The target is a UrcA family protein from Pseudoalteromonas, possibly a single domain of it, and the binder is a helical miniprotein of 78 residues.

Target sequence: MKKMIILIASVISIGYYLNAKASQSSFKKETEVKTFSDIYYKIETSSVSIDEIIIGATEFALTMCADRSYQEALGNTVQSCNHHFKMTKDRCASYLIKNSQRFYKDKTKVTLLTERFINCVS

Starting binder: SLEEKIRNVLKRYAEMGPQGAFALIMFLKLTYQRHGEENFEIFLEILKELMKDDPELFEFIKSLAEVLVEEYKIKQNN

In silico complex, binder last:
């Protein structure tokens, strides 16, 4: 059951009230980057590393490979997308790391880096 | 049909709100590369209609897609 919406509404109301920055000494929850969207959540309050950008871009690339209609509209198959990604990901990641800064705060730069990774593994 | 597949892709990701934005940005950019400027503009108009309730997010998507298309055009001339 999707209790997350009710919990989020209740927690947001109570969380803003009780979670005043005066209690900042309690450890602020660090955003672990697992998905592409996590990059943009983290960049709201912190910077993201190039490694985190690659983690999120990898998740995006594999998610798009799995979307059959997305791939077919571009002239690919799920299988061809996954195969090409597997064959190229290490080279593309190394290239991106070698040609980038360690940390980023700018959403536009993060989007462009992600696009460059996606183009490389495509 | 291809046109129907594209509309369904745009709709599905538009309904995701901000979480679908990068997929839409990349789809629009790749549409330009594969199908040309005319289809890019048509798909932008479709997306604008699909996102009429969130025009700020639409403009964000459009702006970044246009940056990526311009970057592609510059690369083509090198």
């Amino acid at each position: 059951m999707k209790k997350m919406i009710i919990l989020i509404a209740s927690v947001i109301s109570i969380g803003y009230y009780l979670n005043a920055k005066a209690s900042q000494s309690s450890f602020k929850k660090e955003t672990e980057v697992k998905t592409f969207s996590d990059i943009y959540y983290k960049i709201e309050t912190s910077s993201v590393s190039i490694d985190e950008i690659i983690i999120g871009a990898t998740e995006f690339a594999l998610t798009m490979c799995a979307d059959r209609s997305y791939q077919e509209a571009l002239g690919n198959t799920v299988q061809s997308c996954n195969h090409h990604f597997k064959m190229t990901k290490d080279r593309c990641a190394s290239y991106l790391i070698k040609n980038s800064q360690r940390f980023y705060k700018d959403k536009t730069k993060v989007t462009l880096l992600t696009e460059r990774f996606i183009n490389c593994v495509s | 049909s291809l046109e129907e597949k594209i509309r369904n892709v745009l709709k599905r990701y538009a309904e995701m709100g901000p979480q679908g934005a990068f997929a839409l940005i990349m789809f629009l950019k790749l549409t330009y590369q594969r199908h040309g400027e005319e289809n890019f503009e048509i798909f932008l108009e479709i997306l604008k209609e699909l996102m009429k309730d969130d025009p700020e997010l639409f403009e964000f998507i459009k702006s970044l897609a246009e940056v990526l298309v311009e970057e592609y055009k510059i690369k083509q001339n090198n």

The site on the target is mostly helical. It combines the hydrophobic side chains of Phe36, Phe60, Met64, Tyr70, Leu74 and Ile118 with acidic Asp67 and Glu115 and polar Ser69 and Asn119. All structures and binding outcomes here come from computation, not experiment.

## Tyr13→Phe

The predicted effect of Tyr13→Phe on affinity is strongly detrimental. In the starting binder, Tyr13 on helix 1 rests against the target's Met64 and Tyr70 and hydrogen-bonds to Asp67. Phenylalanine lacks the hydroxyl for that bond, a plausible cause, though the candidate cannot be placed reliably enough to tell.

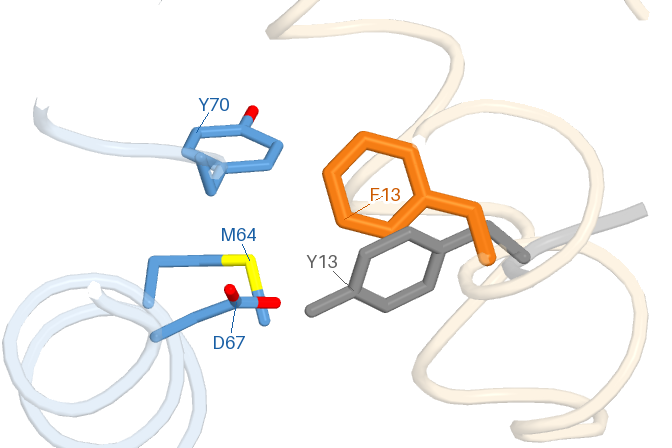
Tyr13→Phe overlaid on the earlier pose, with the old side chain gray, the new one orange, and target Met64, Asp67 and Tyr70 blue. Only one of the repeated predictions is pictured each time, with dashes for its possible hydrogen bonds; only those that persist from model to model count as bonds in the text.

## Leu64→Arg

Provided Leu64→Arg is present, the binder's hold is predicted to tighten greatly. This helix 4 position trades packing against target Thr111 for a salt bridge to Glu115. The binder shifts, so its Lys29 gives up a bridge to that glutamate and its Glu71 no longer sits unfavorably near it. Better charge pairing probably contributes, alongside new packing at target Asn119 and Ser122. This candidate becomes the running best.

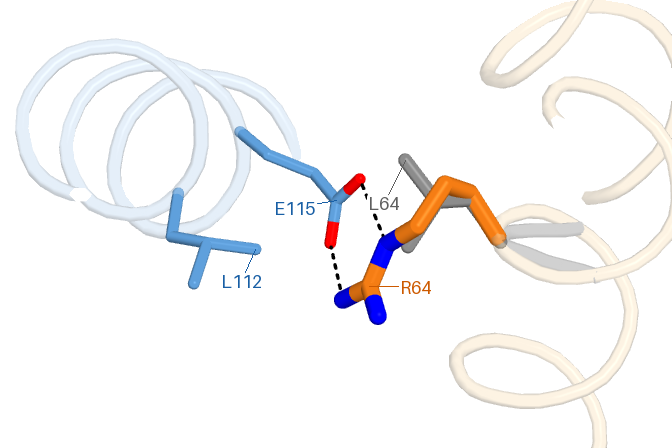
Leu64→Arg in the new pose, beside target Leu112 and Glu115.

## Arg34→Lys

Here's what Arg34→Lys does in the model: it leaves affinity about unchanged. Either side chain on helix 2 lies against target Leu74, presumably through its hydrocarbon stem. The running best keeps arginine.

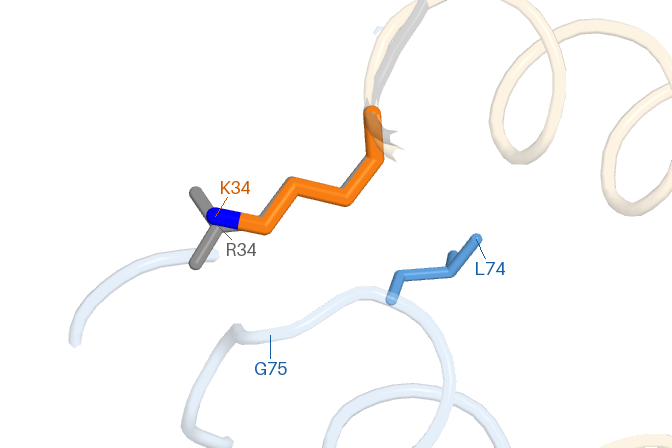
Arg34→Lys near target Leu74 and Gly75.

## Leu30→Pro

With Leu30→Pro, the binder is expected to bind less tightly. Proline still meets target Leu74 but no longer reaches Ser122, and binder Met26 moves from target Asn119 to Glu115. Lacking a backbone amide hydrogen, proline may also distort helix 2.

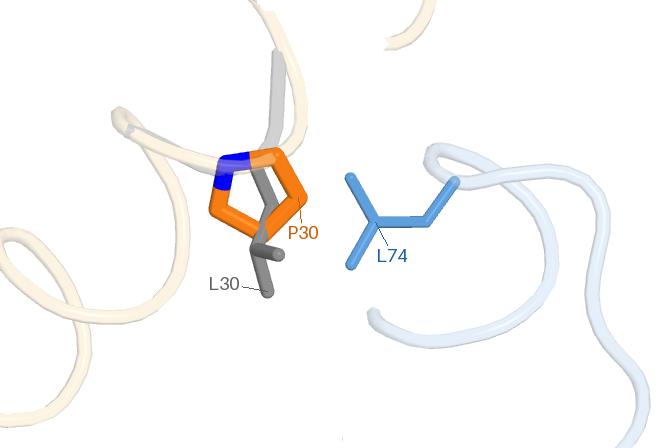
Leu30→Pro beside target Leu74.

## Ile6→Ser

The Ile6→Ser candidate is predicted to bind about as well as the running best. Both residues only graze target Ala73 from helix 1, so a small polar side chain seems to forfeit little. The change is not kept.

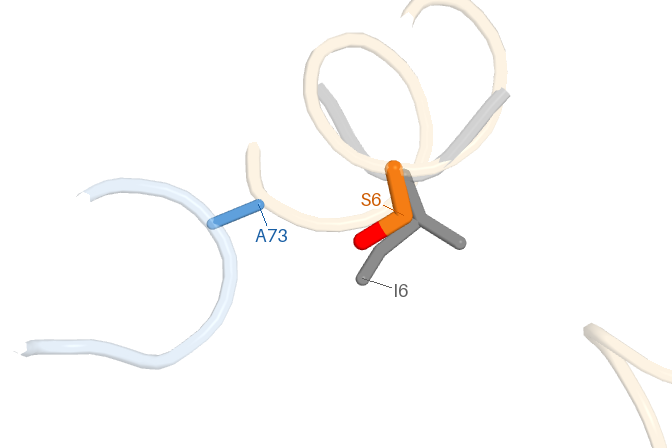
Ile6→Ser near target Ala73.

## Phe27→Leu

Given Phe27→Leu, the candidate is expected to fall far short of the running best. Phe27 on helix 2 spans the target's Tyr70, Ala73 and Leu74. Leucine keeps the backbone hydrogen bond to Tyr70 but loses Ala73, suggesting that it covers this patch less well than a flat ring. Binder His35 also switches its hydrogen bond from the backbone of target Ala73 to that of Leu74.

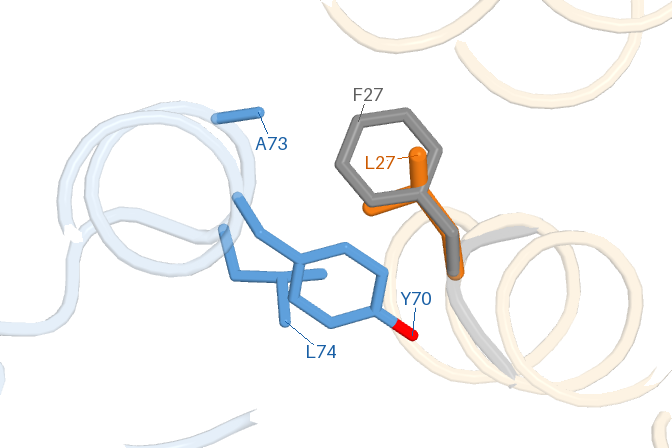
Phe27→Leu with target Tyr70, Ala73 and Leu74.

## Leu68→Val

The computed effect of Leu68→Val on affinity is strongly detrimental. Both residues touch target Glu115 and Asn119 from helix 4, so local contacts do not explain it. The shorter, beta-branched valine may seat the helix differently, as binder His35 loses its bond to target Ala73 and new contacts appear outside the site.

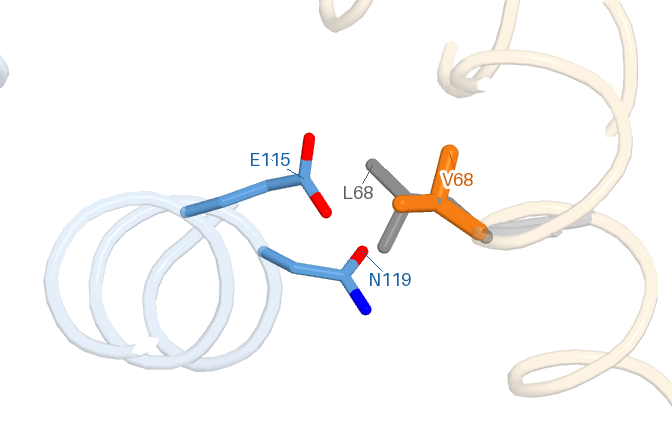
Leu68→Val beside target Glu115 and Asn119.

## Ile6→Phe

With Ile6→Phe in place, the binder's hold is predicted to loosen. The ring makes fuller contact with target Ala73, but binder Leu30 loses target Ser122. Since serine is tolerated here, extra bulk may disturb the fit more than it helps.

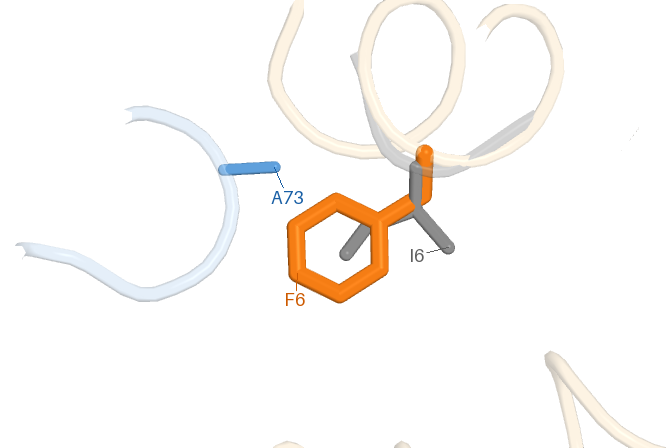
Ile6→Phe next to target Ala73.

## Ala23→Ile

Here's what Ala23→Ile does to predicted affinity: it lowers it sharply. Isoleucine reaches from helix 2 to the target's Phe60, Met64 and Tyr70, but alanine's backbone hydrogen bond to Tyr70 disappears. Binder Tyr13 also loses its packing against target Met64 and Tyr70, so the branched side chain probably crowds a closely fitted region.

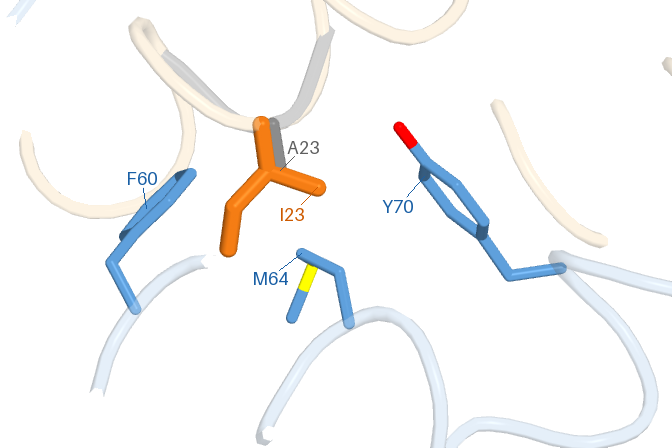
Ala23→Ile among target Phe60, Met64 and Tyr70.

## Phe22→Met

With Phe22→Met, the binder is expected to bind more tightly. This helix 2 position keeps the target's Phe36 and Phe60 while exchanging Thr111 and Thr114 for Glu115 and Ile118. Flexible methionine may follow this largely hydrophobic surface better than a rigid ring. The change joins Arg64 in the running best.

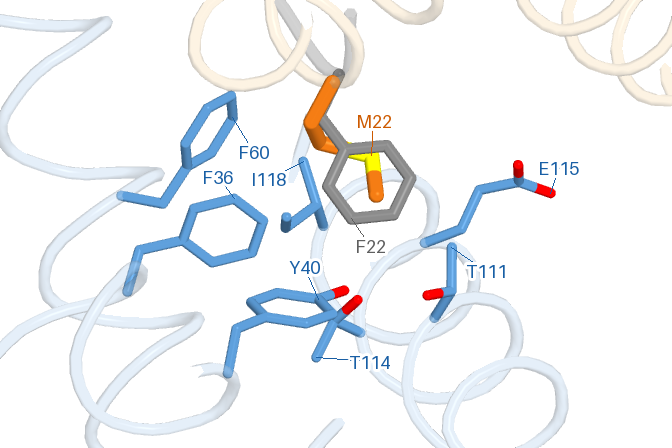
Phe22→Met with target residues including Phe36, Phe60, Glu115 and Ile118.

## Arg64→Phe

The Arg64→Phe candidate is predicted to bind far less avidly than the running best. Phenylalanine lies against target Thr111 and Leu112 but cannot form arginine's salt bridge to Glu115. The pose shifts, and helix 2 loses contacts at target Ile118, Asn119 and Ser122. Leucine also fares poorly here, which points to charge as arginine's advantage.

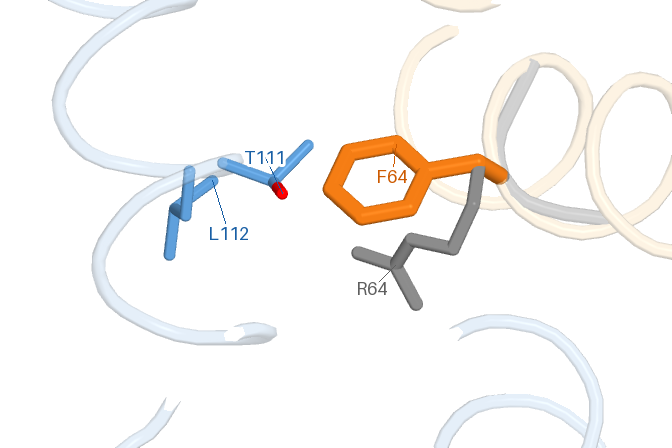
Arg64→Phe in the new pose, beside target Thr111 and Leu112.

## Leu30→Ile

Given Leu30→Ile, the candidate is expected to roughly equal the running best. Isoleucine holds target Leu74 and lets go of Ser122, while binder Arg34 gains hydrogen bonds to target Asn76 and the Gly75 backbone. These may compensate, or Ser122 may matter little, with proline's penalty arising in the backbone. Leucine stays.

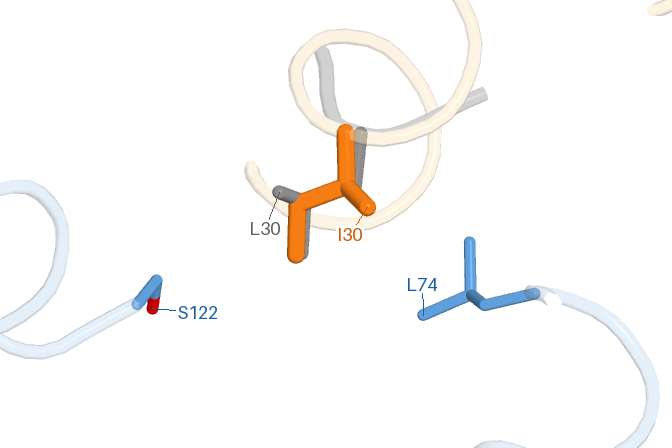
Leu30→Ile with target Leu74 and Ser122.

## Val67→Ala

No appreciable effect on affinity is expected from Val67→Ala. Neither residue at this helix 4 position makes lasting contact with the target, which fits the result. Valine is retained.

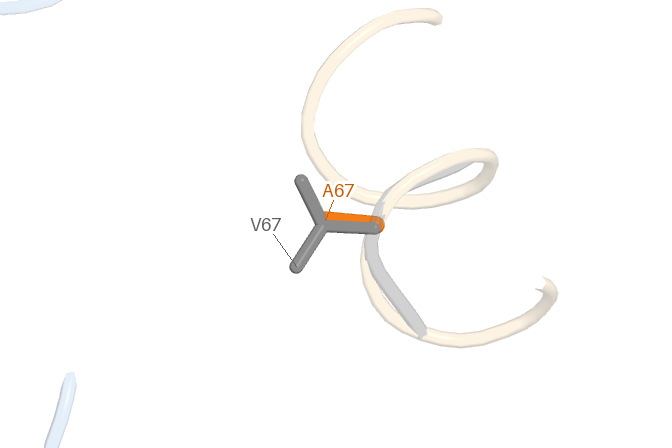
Val67→Ala, with no target residue near enough to show.

## Ile25→Arg

Provided Ile25→Arg is present, the binder's hold is predicted to loosen greatly. Isoleucine on helix 2 only brushes target Glu115, whereas arginine forms a salt bridge to it and touches Thr111. However, the pose shifts, separating binder Arg12, Met22 and Met26 from target Ser69, Ile118 and Asn119, respectively. With binder Arg64 already serving that glutamate, another arginine apparently costs more than it adds.

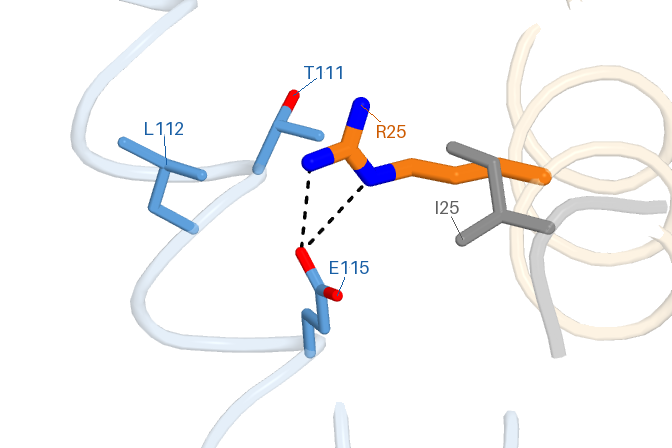
Ile25→Arg near target Thr111, Leu112 and Glu115.

## Phe27→Gln

In the model, Phe27→Gln lowers affinity. Like leucine, glutamine preserves the backbone bond to target Tyr70 and the packing against Tyr70 and Leu74, but misses Ala73. Its penalty is milder than leucine's, although on a different running best, so hydrophobicity alone is unlikely to explain the preference.

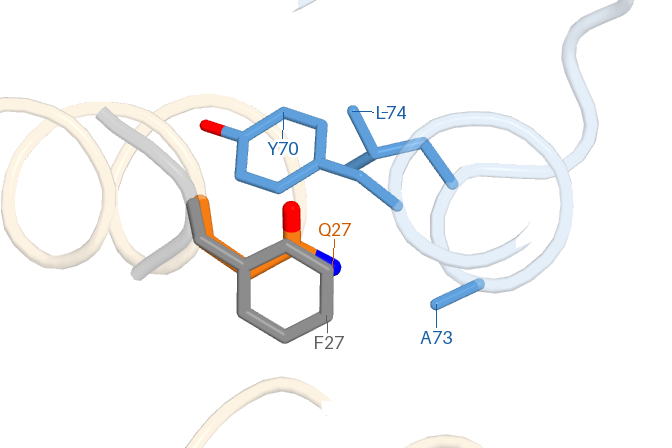
Phe27→Gln beside target Tyr70, Ala73 and Leu74.

## Ala23→Pro

With Ala23→Pro, the binder is expected to bind about as tightly. Proline keeps the contact with target Phe60 and the backbone bond to Tyr70, and adds Met64. Its compact ring seems to fit where isoleucine does not, and proline is often easier to accommodate early in a helix. Alanine remains in the running best.

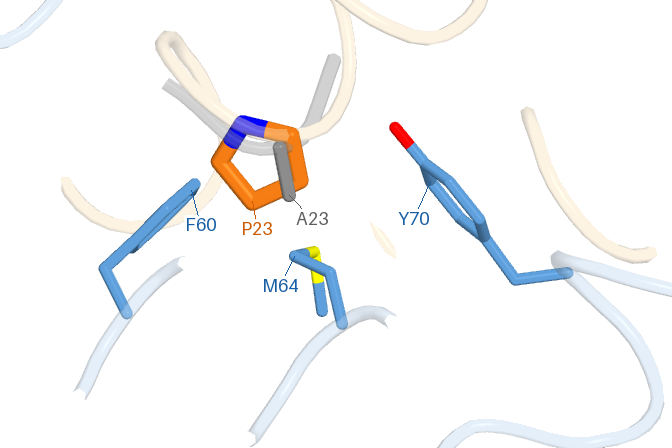
Ala23→Pro with target Phe60, Met64 and Tyr70.

## Phe27→Trp

The Phe27→Trp candidate is predicted to bind less avidly than the running best. Tryptophan still covers target Tyr70, Ala73 and Leu74, but binder Arg12 and His35 lose hydrogen bonds to target Ser69 and Ala73, and binder Arg34 leaves target Leu74. The larger ring probably displaces its neighbors.

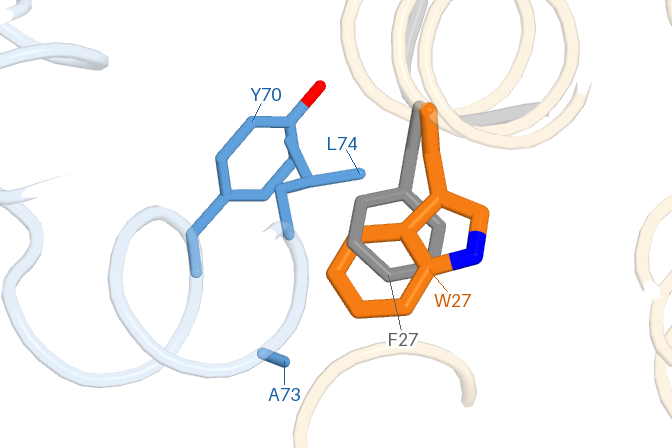
Phe27→Trp against target Tyr70, Ala73 and Leu74.

## What the predictions favor

The best design overall carries Leu64→Arg + Phe22→Met and is predicted to bind far better than the starting binder.

Final binder: SLEEKIRNVLKRYAEMGPQGAMALIMFLKLTYQRHGEENFEIFLEILKELMKDDPELFEFIKSRAEVLVEEYKIKQNN

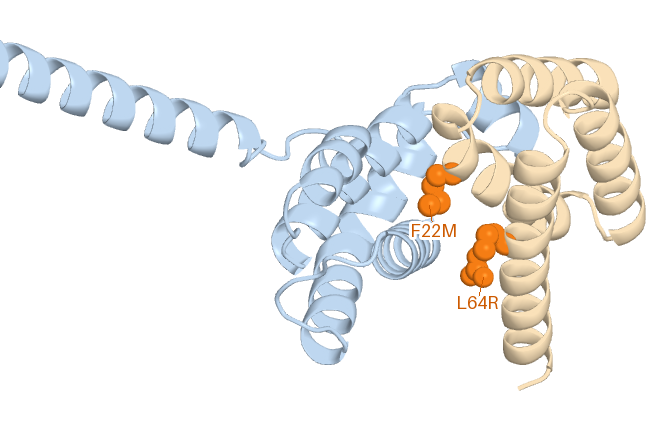
The final complex, with the target pale blue, the binder pale orange, and the changed side chains Met22 and Arg64 as orange spheres.

The predictions favor a binder that pairs with the target's acids: Arg64 with target Glu115, and Arg12 and the Tyr13 hydroxyl with target Asp67. They also favor closely fitted nonpolar side chains on the binder, with flexible methionine at 22, a compact residue at 23, phenylalanine at 27, leucine or isoleucine at 30, and leucine at 68. Serine at 6, lysine at 34 and alanine at 67 make little difference.

The changes to avoid, by these predictions, are added bulk at 6, a large branched residue at 23, proline at 30, a hydrophobic residue at 64, and a further arginine directed at target Glu115 from position 25. On this target, a new contact appears to help only when the surrounding fit survives it.